Researcher: The target is large ribosomal subunit protein uL24, from the Parcubacteria group: MNFRKGDRIKMMTGSDRGKAGAVLAAFPKERRIVAEGINVKKKHMRPRKQGQKGELVRMPMPFPASRAALVCGTCDKPTRVGRQSTEGGKARVCKKCGSTL

The starting minibinder is: QRKRRKLKEDYRQFKYLVEDGDFTLDELKEIFDKIYNEIKELNLKYKDLERYKKELKEKGIDENDPKFYAIMMVKIESIIFQ

Predicted structure:
């Protein structure tokens, strides 16, 4: 899995197909991610105190990473991820344009 | 054995609240803290959980943000069920 926190992704399958969002958390071992605006459940949060209103909250739920593709910031397209060795370790690169991701 | 079974039961309740149930934030905090302590008592990957919690807090996502619980749910599941 090649996603990191802060990456921009686009959903390629599922009910959110075509939606884009920023990765909030990535779980490589579990092959799941949580992203802003993706797989969102609207939930009612009951009031804490007597006399207060409950709240509607939007909870982005985890989803399989296989449903998403990384969006390159340079070519602005869903892309596959390449890797290059650098002085600081391996860098991710866009396989379409070669830009660092 | 029995402590690990209890941890799994508590996790299932937590998951229900996060995914399907209605909740107060206090209810989420309470069950999350219970699970956190059970993980610590069982000497599971508690330090990984603690580190991840700190990382979220640095990004402005803490126990008062409902998104925290959806994110931490995945990490907790990984620790419990490997």
């Amino acid at each position: 899995m090649n996603f990191r926190k802060g990456d921009r992704i686009k959903m390629m399958t599922g009910s959110d197909r075509g939606k884009a969002g920023a990765v909030l958390a990535a779980f490589p071992k579990e092959r799941r991610i949580v992203a802003e605006g993706i797989n969102v459940k609207k939930k009612h949060m009951r009031p804490r105190k007597q006399g207060q209103k409950g709240e509607l909250v939007r909870m982005p739920m985890p989803f399989p990473a296989s449903r998403a593709a990384l969006v390159c910031g340079t070519c602005d397209k869903p892309t596959r991820v390449g890797r290059q060795s650098t002085e600081g370790g391996k860098a991710r690169v866009c396989k379409k344009c070669g830009s660092t991701l | 054995q029995r402590k690990r079974r209890k941890l799994k039961e508590d996790y299932r309740q937590f998951k229900y609240l996060v995914e399907d149930g209605d909740f107060t934030l206090d209810e989420l905090k309470e069950i999350f803290d219970k699970i956190y302590n059970e993980i610590k008592e069982l000497n599971l990957k508690y330090k990984d959980l603690e580190r991840y919690k700190k990382e979220l807090k640095e990004k402005g996502i803490d126990e008062n943000d409902p998104k925290f619980y959806a994110i931490m749910m995945v990490k907790i599941e990984s620790i419990i069920f490997q």

Modeller: All structures and binding effects here are predictions, not measurements, and may be mistaken.

Researcher: The first trial is N64D, in the binder's loop before helix 4. What happens?

Modeller: It ranks about the same. Neither Asn64 nor Asp64 keeps a steady contact with the target, so the added charge has no evident partner. The starting design remains the incumbent.

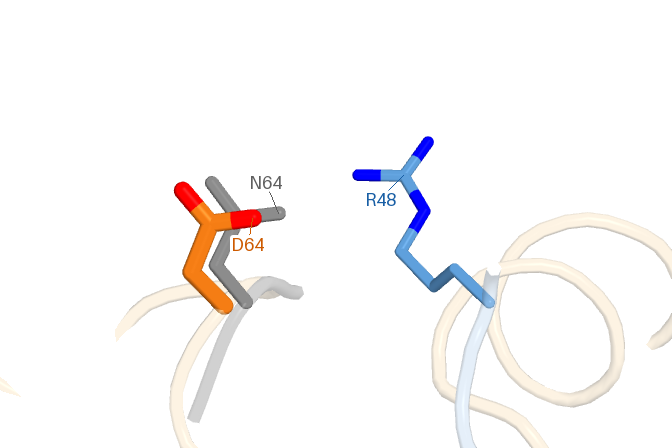
N64D with target Arg48; close-ups show the old side chain in gray, the new in orange and target residues in blue. Here and below, any dashes link polar atoms that lie close in one sampled model; the text follows the consensus of the predictions, so the two can differ.

Researcher: What about L17F and D20P in helix 1, with D22E in the following loop?

Modeller: Together they are predicted to diminish binding severely. In the incumbent, binder Leu17 and Asp22 make backbone hydrogen bonds to target Lys43 and Arg46, respectively, while Asp20 forms a salt bridge with target Lys41. The variant has no reliable placement. Proline removes a charge and can distort a helix, but no edit is isolated.

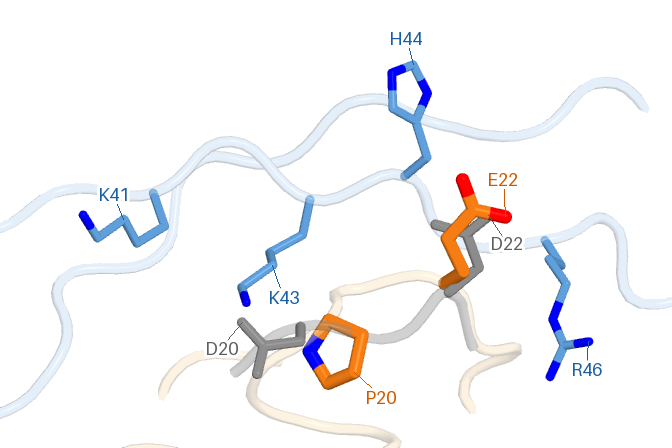
D22E and D20P with target Lys41, Lys43, His44 and Arg46.

Researcher: And A70L, in helix 4?

Modeller: It ranks worse. Binder Ala70 rests against target Met61, whereas leucine reaches Val34 and the whole stretch from Met59 to Pro62. However, binder Val18 loses target Met61, and binder Val74 loses target Arg32. The extra bulk probably displaces neighbouring packing.

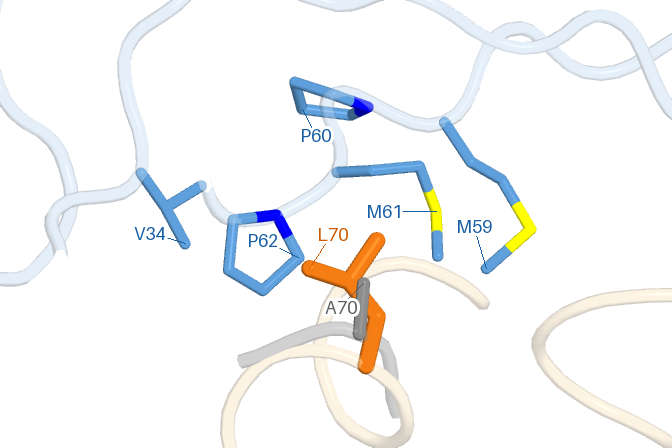
A70L with target Val34 and Met59 through Pro62.

Researcher: How does E19Q, in helix 1, fare?

Modeller: It is predicted to be harmless, with no real gain. Binder Gln19 keeps the backbone hydrogen bond to target Lys41 and adds packing on Met61. A bond through the backbone plausibly needs no side-chain charge. The incumbent stays.

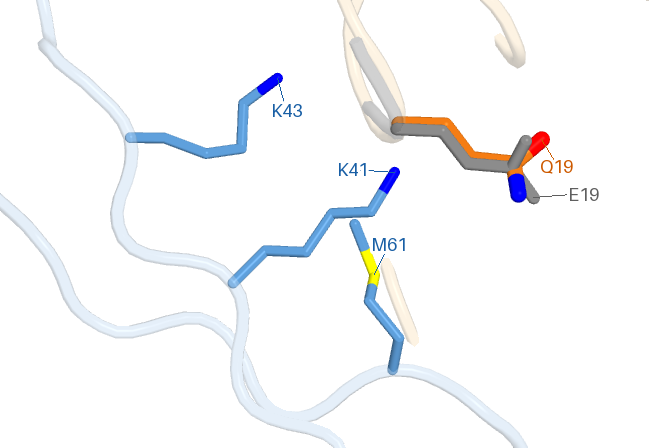
E19Q with target Lys41, Lys43 and Met61.

Researcher: Next is Y52I in helix 3, with P66D and K75N in helix 4.

Modeller: The combination is predicted to destabilize the complex greatly. Binder Tyr52 lies against target Lys5 and Phe27, Pro66 against target Val57 and Met59, and Lys75 grazes target Phe27. After the edits, the binder's position is uncertain. Aspartate may suit Pro66's nonpolar surroundings poorly, though the cause could lie with any of them.

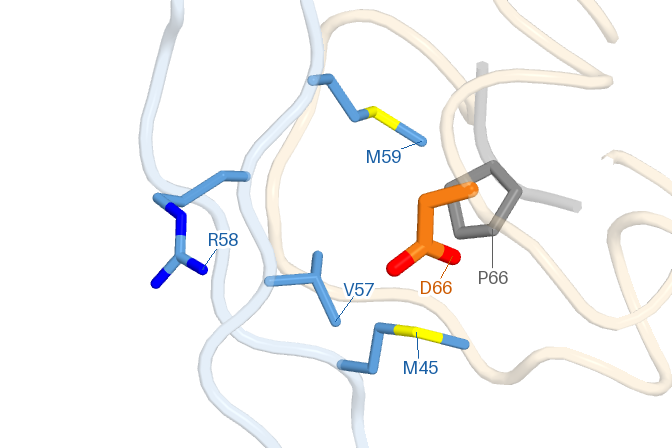
P66D with target Met45, Val57, Arg58 and Met59.

Researcher: What does K59S do in helix 3?

Modeller: It is predicted to boost binding. Binder Lys59 packs against target Lys5, putting positive side chains together. Serine accepts a hydrogen bond from that lysine instead, probably replacing repulsion with a favorable polar pairing. This design becomes the incumbent.

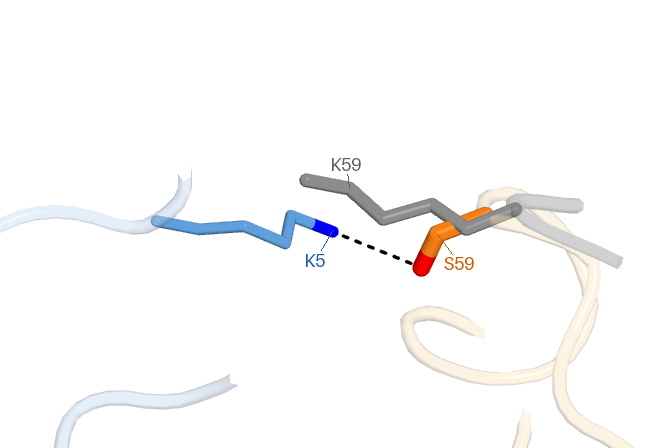
K59S with target Lys5.

Researcher: And S78A, in helix 4?

Modeller: The ranking hardly moves. Binder Ser78 hydrogen-bonds to target Glu30 and packs against it, while alanine keeps only the packing. The bond seems to add little, perhaps because water can replace it. Ser78 stays.

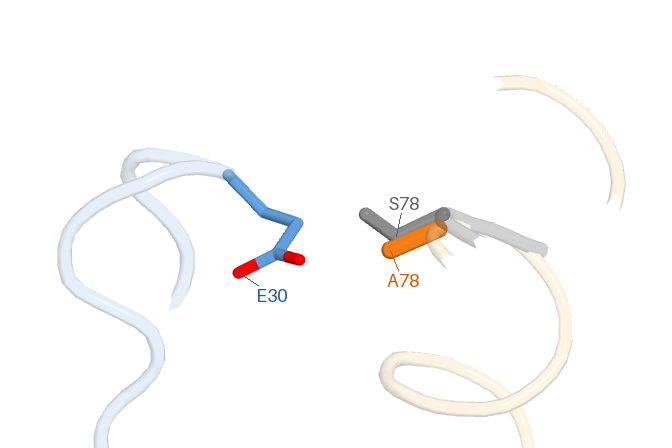
S78A with target Glu30.

Researcher: Back in helix 1, what about V18A?

Modeller: It is predicted to be harmful. Binder Val18 packs on target Met61 and makes a backbone hydrogen bond to Lys43; alanine only brushes them and Met59. Binder Glu19 switches its backbone bond from target Lys41 to Lys43, while Leu17 loses its bond and Asp20 its salt bridge. Valine's shape appears to hold this segment in position.

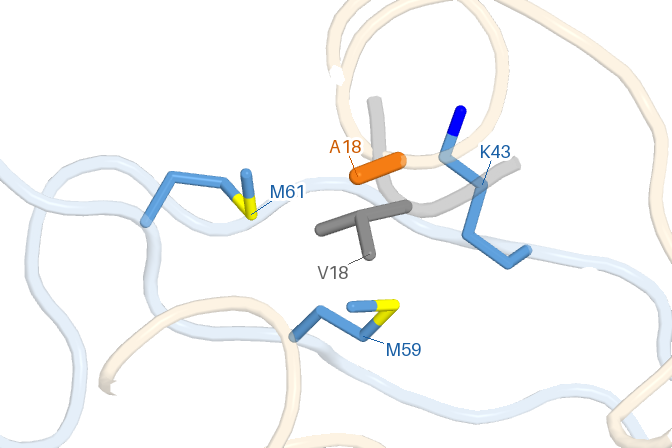
V18A with target Lys43, Met59 and Met61.

Researcher: Does E55Q, in helix 3, change anything?

Modeller: Predicted binding is essentially unchanged. Binder Glu55 forms a salt bridge with target Lys5 in the starting design but scarcely reaches it in the incumbent, and glutamine is equally distant. There seems little to lose, and the incumbent stands.

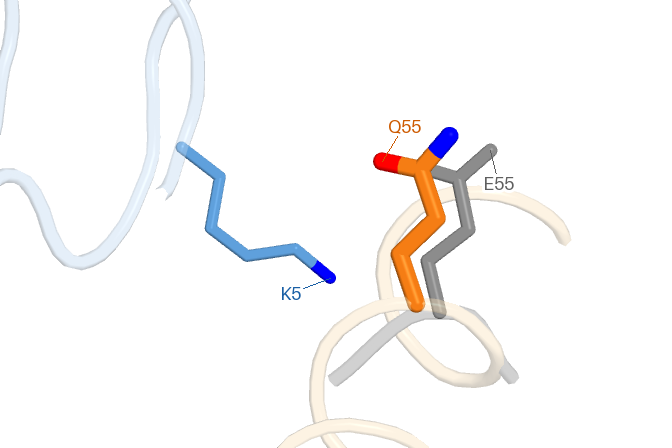
E55Q with target Lys5.

Researcher: How about K67Y, in helix 4?

Modeller: It ranks far worse. Binder Lys67 packs on target Leu24 and Pro60, presumably through its flexible carbon chain. Tyrosine keeps Pro60, adds Arg58 and Met59, and hydrogen-bonds to the Arg58 backbone, but leaves Leu24. A rigid ring may fit poorly here, although the contacts don't explain so large a drop.

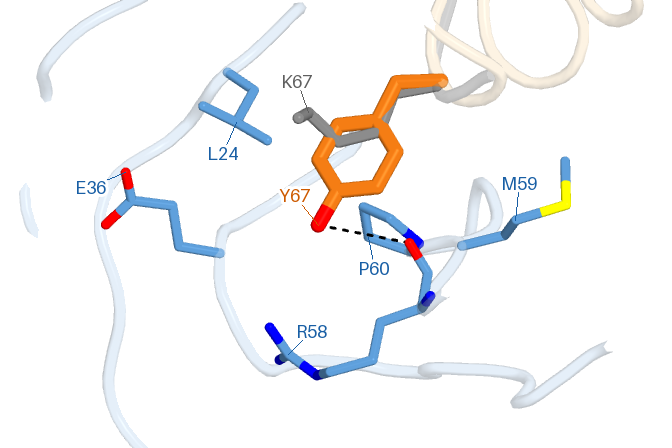
K67Y with target Leu24, Glu36, Arg58, Met59 and Pro60.

Researcher: And K75L, further along that helix?

Modeller: It is predicted to stabilize the complex. In the incumbent, binder Lys75 forms a salt bridge with target Glu30. Leucine gives that up and only skims target Phe27, while binder Ile71 gains packing on target Ala25. The benefit may be indirect, through how helix 4 sits. The new incumbent carries K59S and K75L.

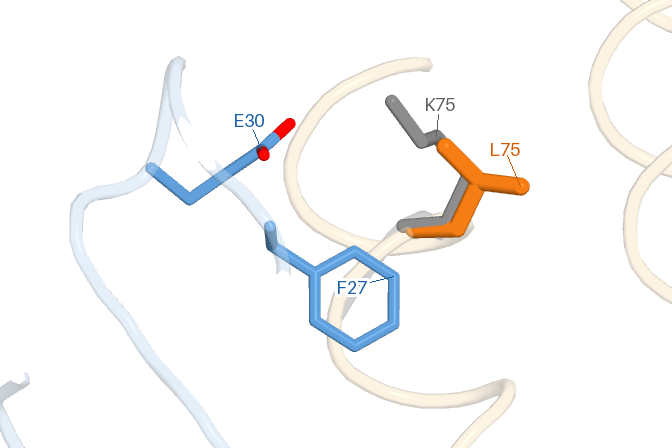
K75L with target Phe27 and Glu30.

Researcher: What follows from combining L17K, Y52R and K67H, in helices 1, 3 and 4?

Modeller: They are predicted to be very harmful. Binder Lys17 keeps its backbone bond to target Lys43 but brings positive charge near Arg46. Binder Arg52 retains tyrosine's contacts with target Phe27 and the Ala26 backbone, but loses Ala25. Binder His67, like Tyr67 earlier, leaves target Leu24 and bonds to the Arg58 backbone.

Elsewhere, binder Leu75 gains packing on target Phe27, but Ile71 loses target Ala25 and Val34, and Glu19 loses target Lys41. Repulsion and disturbed packing may both contribute; the edits can't be separated.

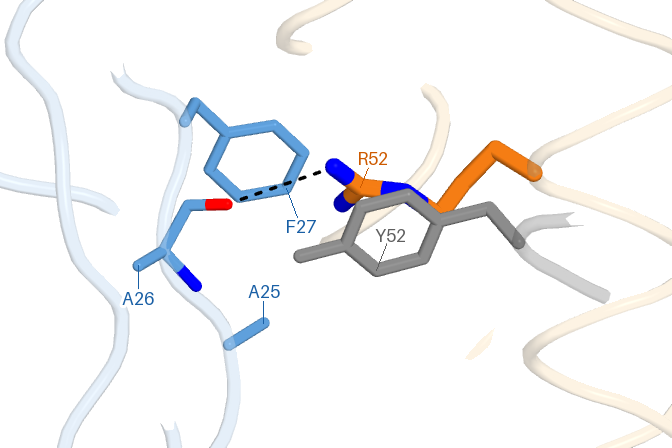
Y52R with target Ala25, Ala26 and Phe27.

Researcher: What does V18L do in helix 1?

Modeller: It is predicted to diminish binding. Binder Leu18 keeps the backbone bond to target Lys43 but loses Met61. Binder Asp20 also loses its salt bridge, and Phe23 its packing on target Met59. Taken with V18A, this suggests that the site needs valine's particular size and branching.

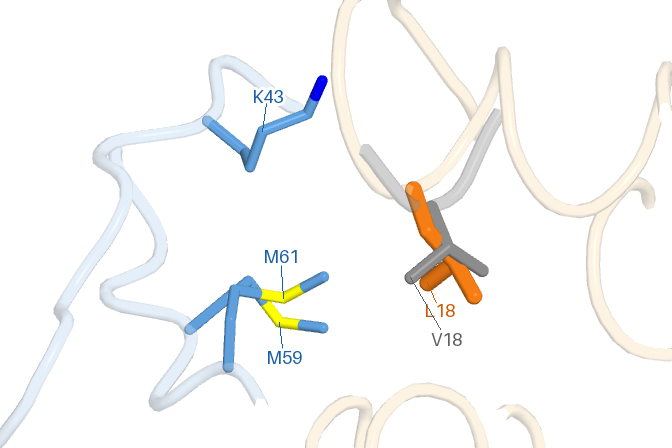
V18L with target Lys43, Met59 and Met61.

Researcher: And L25I, in helix 2?

Modeller: It ranks level with the incumbent and isn't kept. Either side chain packs on target Met45, so this nonpolar contact seems to tolerate both shapes.

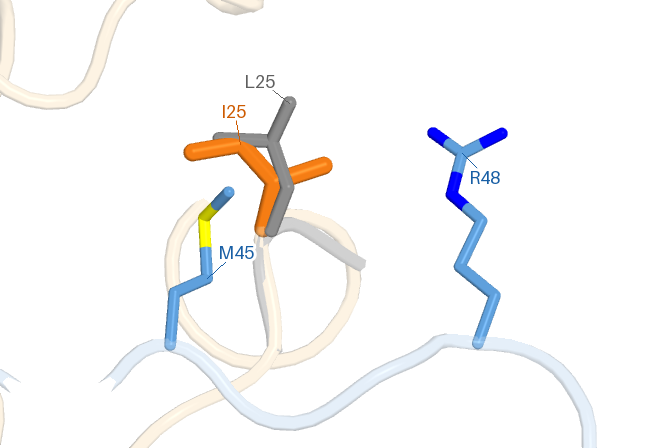
L25I with target Met45 and Arg48.

Researcher: What about V18F in helix 1, with V74L and L75I in helix 4?

Modeller: This variant ranks much worse and has no dependable binding arrangement. In the incumbent, binder Val18 sits on target Met61, Val74 nestles among target Phe27, Glu30, Arg32 and Pro62, and Leu75 skims target Phe27. Enlarging both valines may crowd the interface, but no edit can be singled out.

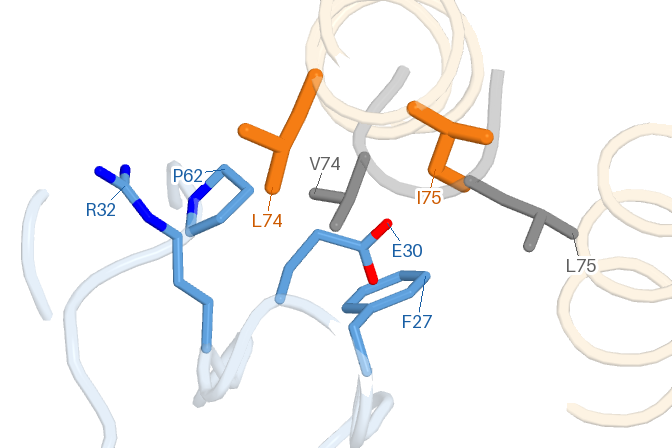
V74L and L75I with target Phe27, Glu30, Arg32 and Pro62.

Researcher: And Y52L in helix 3, combined with L25I and N64D?

Modeller: Together they are predicted to be helpful, giving a new incumbent. Binder Leu52 keeps target Phe27 but gives up tyrosine's packing on Ala25 and its hydrogen bond to the Ala26 backbone. Binder Ile25 only grazes target Met45 and Arg48, Asp64 still has no steady partner, and Ile71 loses target Ala25. These contacts don't explain the gain. L25I and N64D are each neutral on earlier incumbents, but without Y52L tested alone, the credit stays with the combination.

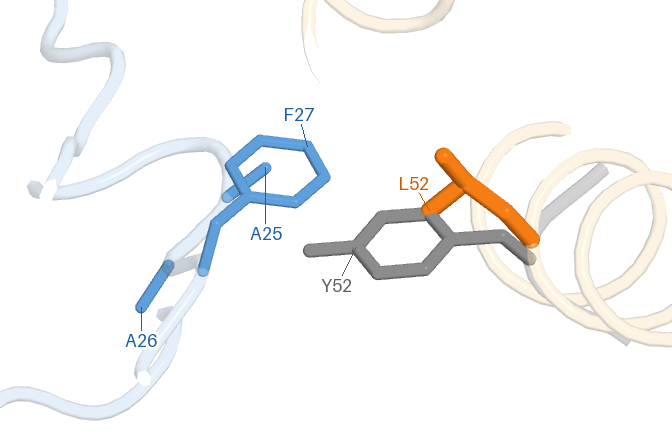
Y52L with target Ala25, Ala26 and Phe27.

Researcher: Which design is best overall?

Modeller: That one, with L25I, Y52L, K59S, N64D and K75L. It ranks far better than the start, and its interface is predicted with confidence. Its sequence is: QRKRRKLKEDYRQFKYLVEDGDFTIDELKEIFDKIYNEIKELNLKYKDLERLKKELKESGIDEDDPKFYAIMMVLIESIIFQ

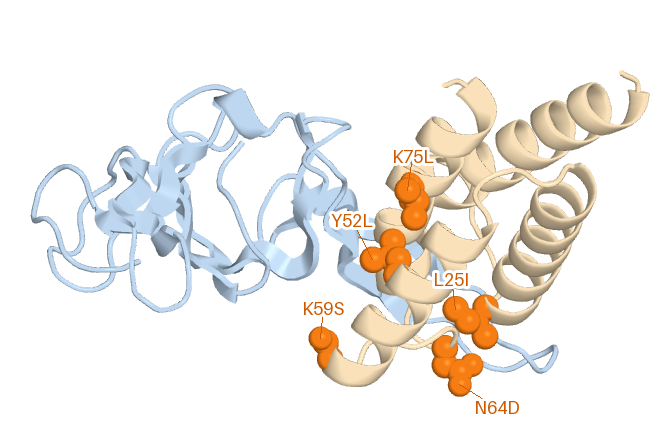
The final complex, with the target pale blue, the binder pale orange and side chains that differ from the start as orange spheres.

Researcher: What does this target want from a binder?

Modeller: The predictions favor backbone hydrogen bonds from the binder's helix 1 and following loop to target Lys41, Lys43 and Arg46. Binder Val18 supports this segment by packing on target Met61, and Phe23 lies against target Lys43, Met45 and Met59. Acidic binder residues Asp20, Asp26 and Glu27 pair with target Lys41, Arg48 and Arg46, respectively.

They also favor closely fitted, mostly nonpolar packing. Binder Pro66 and Met73 meet target Met59 and Pro62, while Leu52, Ile71 and Val74 gather around target Phe27. The binder does best with a small Ala70, a flexible Lys67 against target Leu24 and Pro60, a neutral, polar Ser59 facing target Lys5, and leucine at 75. Binder positions 19, 25, 55, 64 and 78 tolerate the conservative edits tried.

The predictions argue against resizing binder Val18, adding bulk at 70, placing a ring at 67, or facing target Lys5 with another lysine. Extra contacts at one position are no gain in themselves, especially when neighbours lose theirs.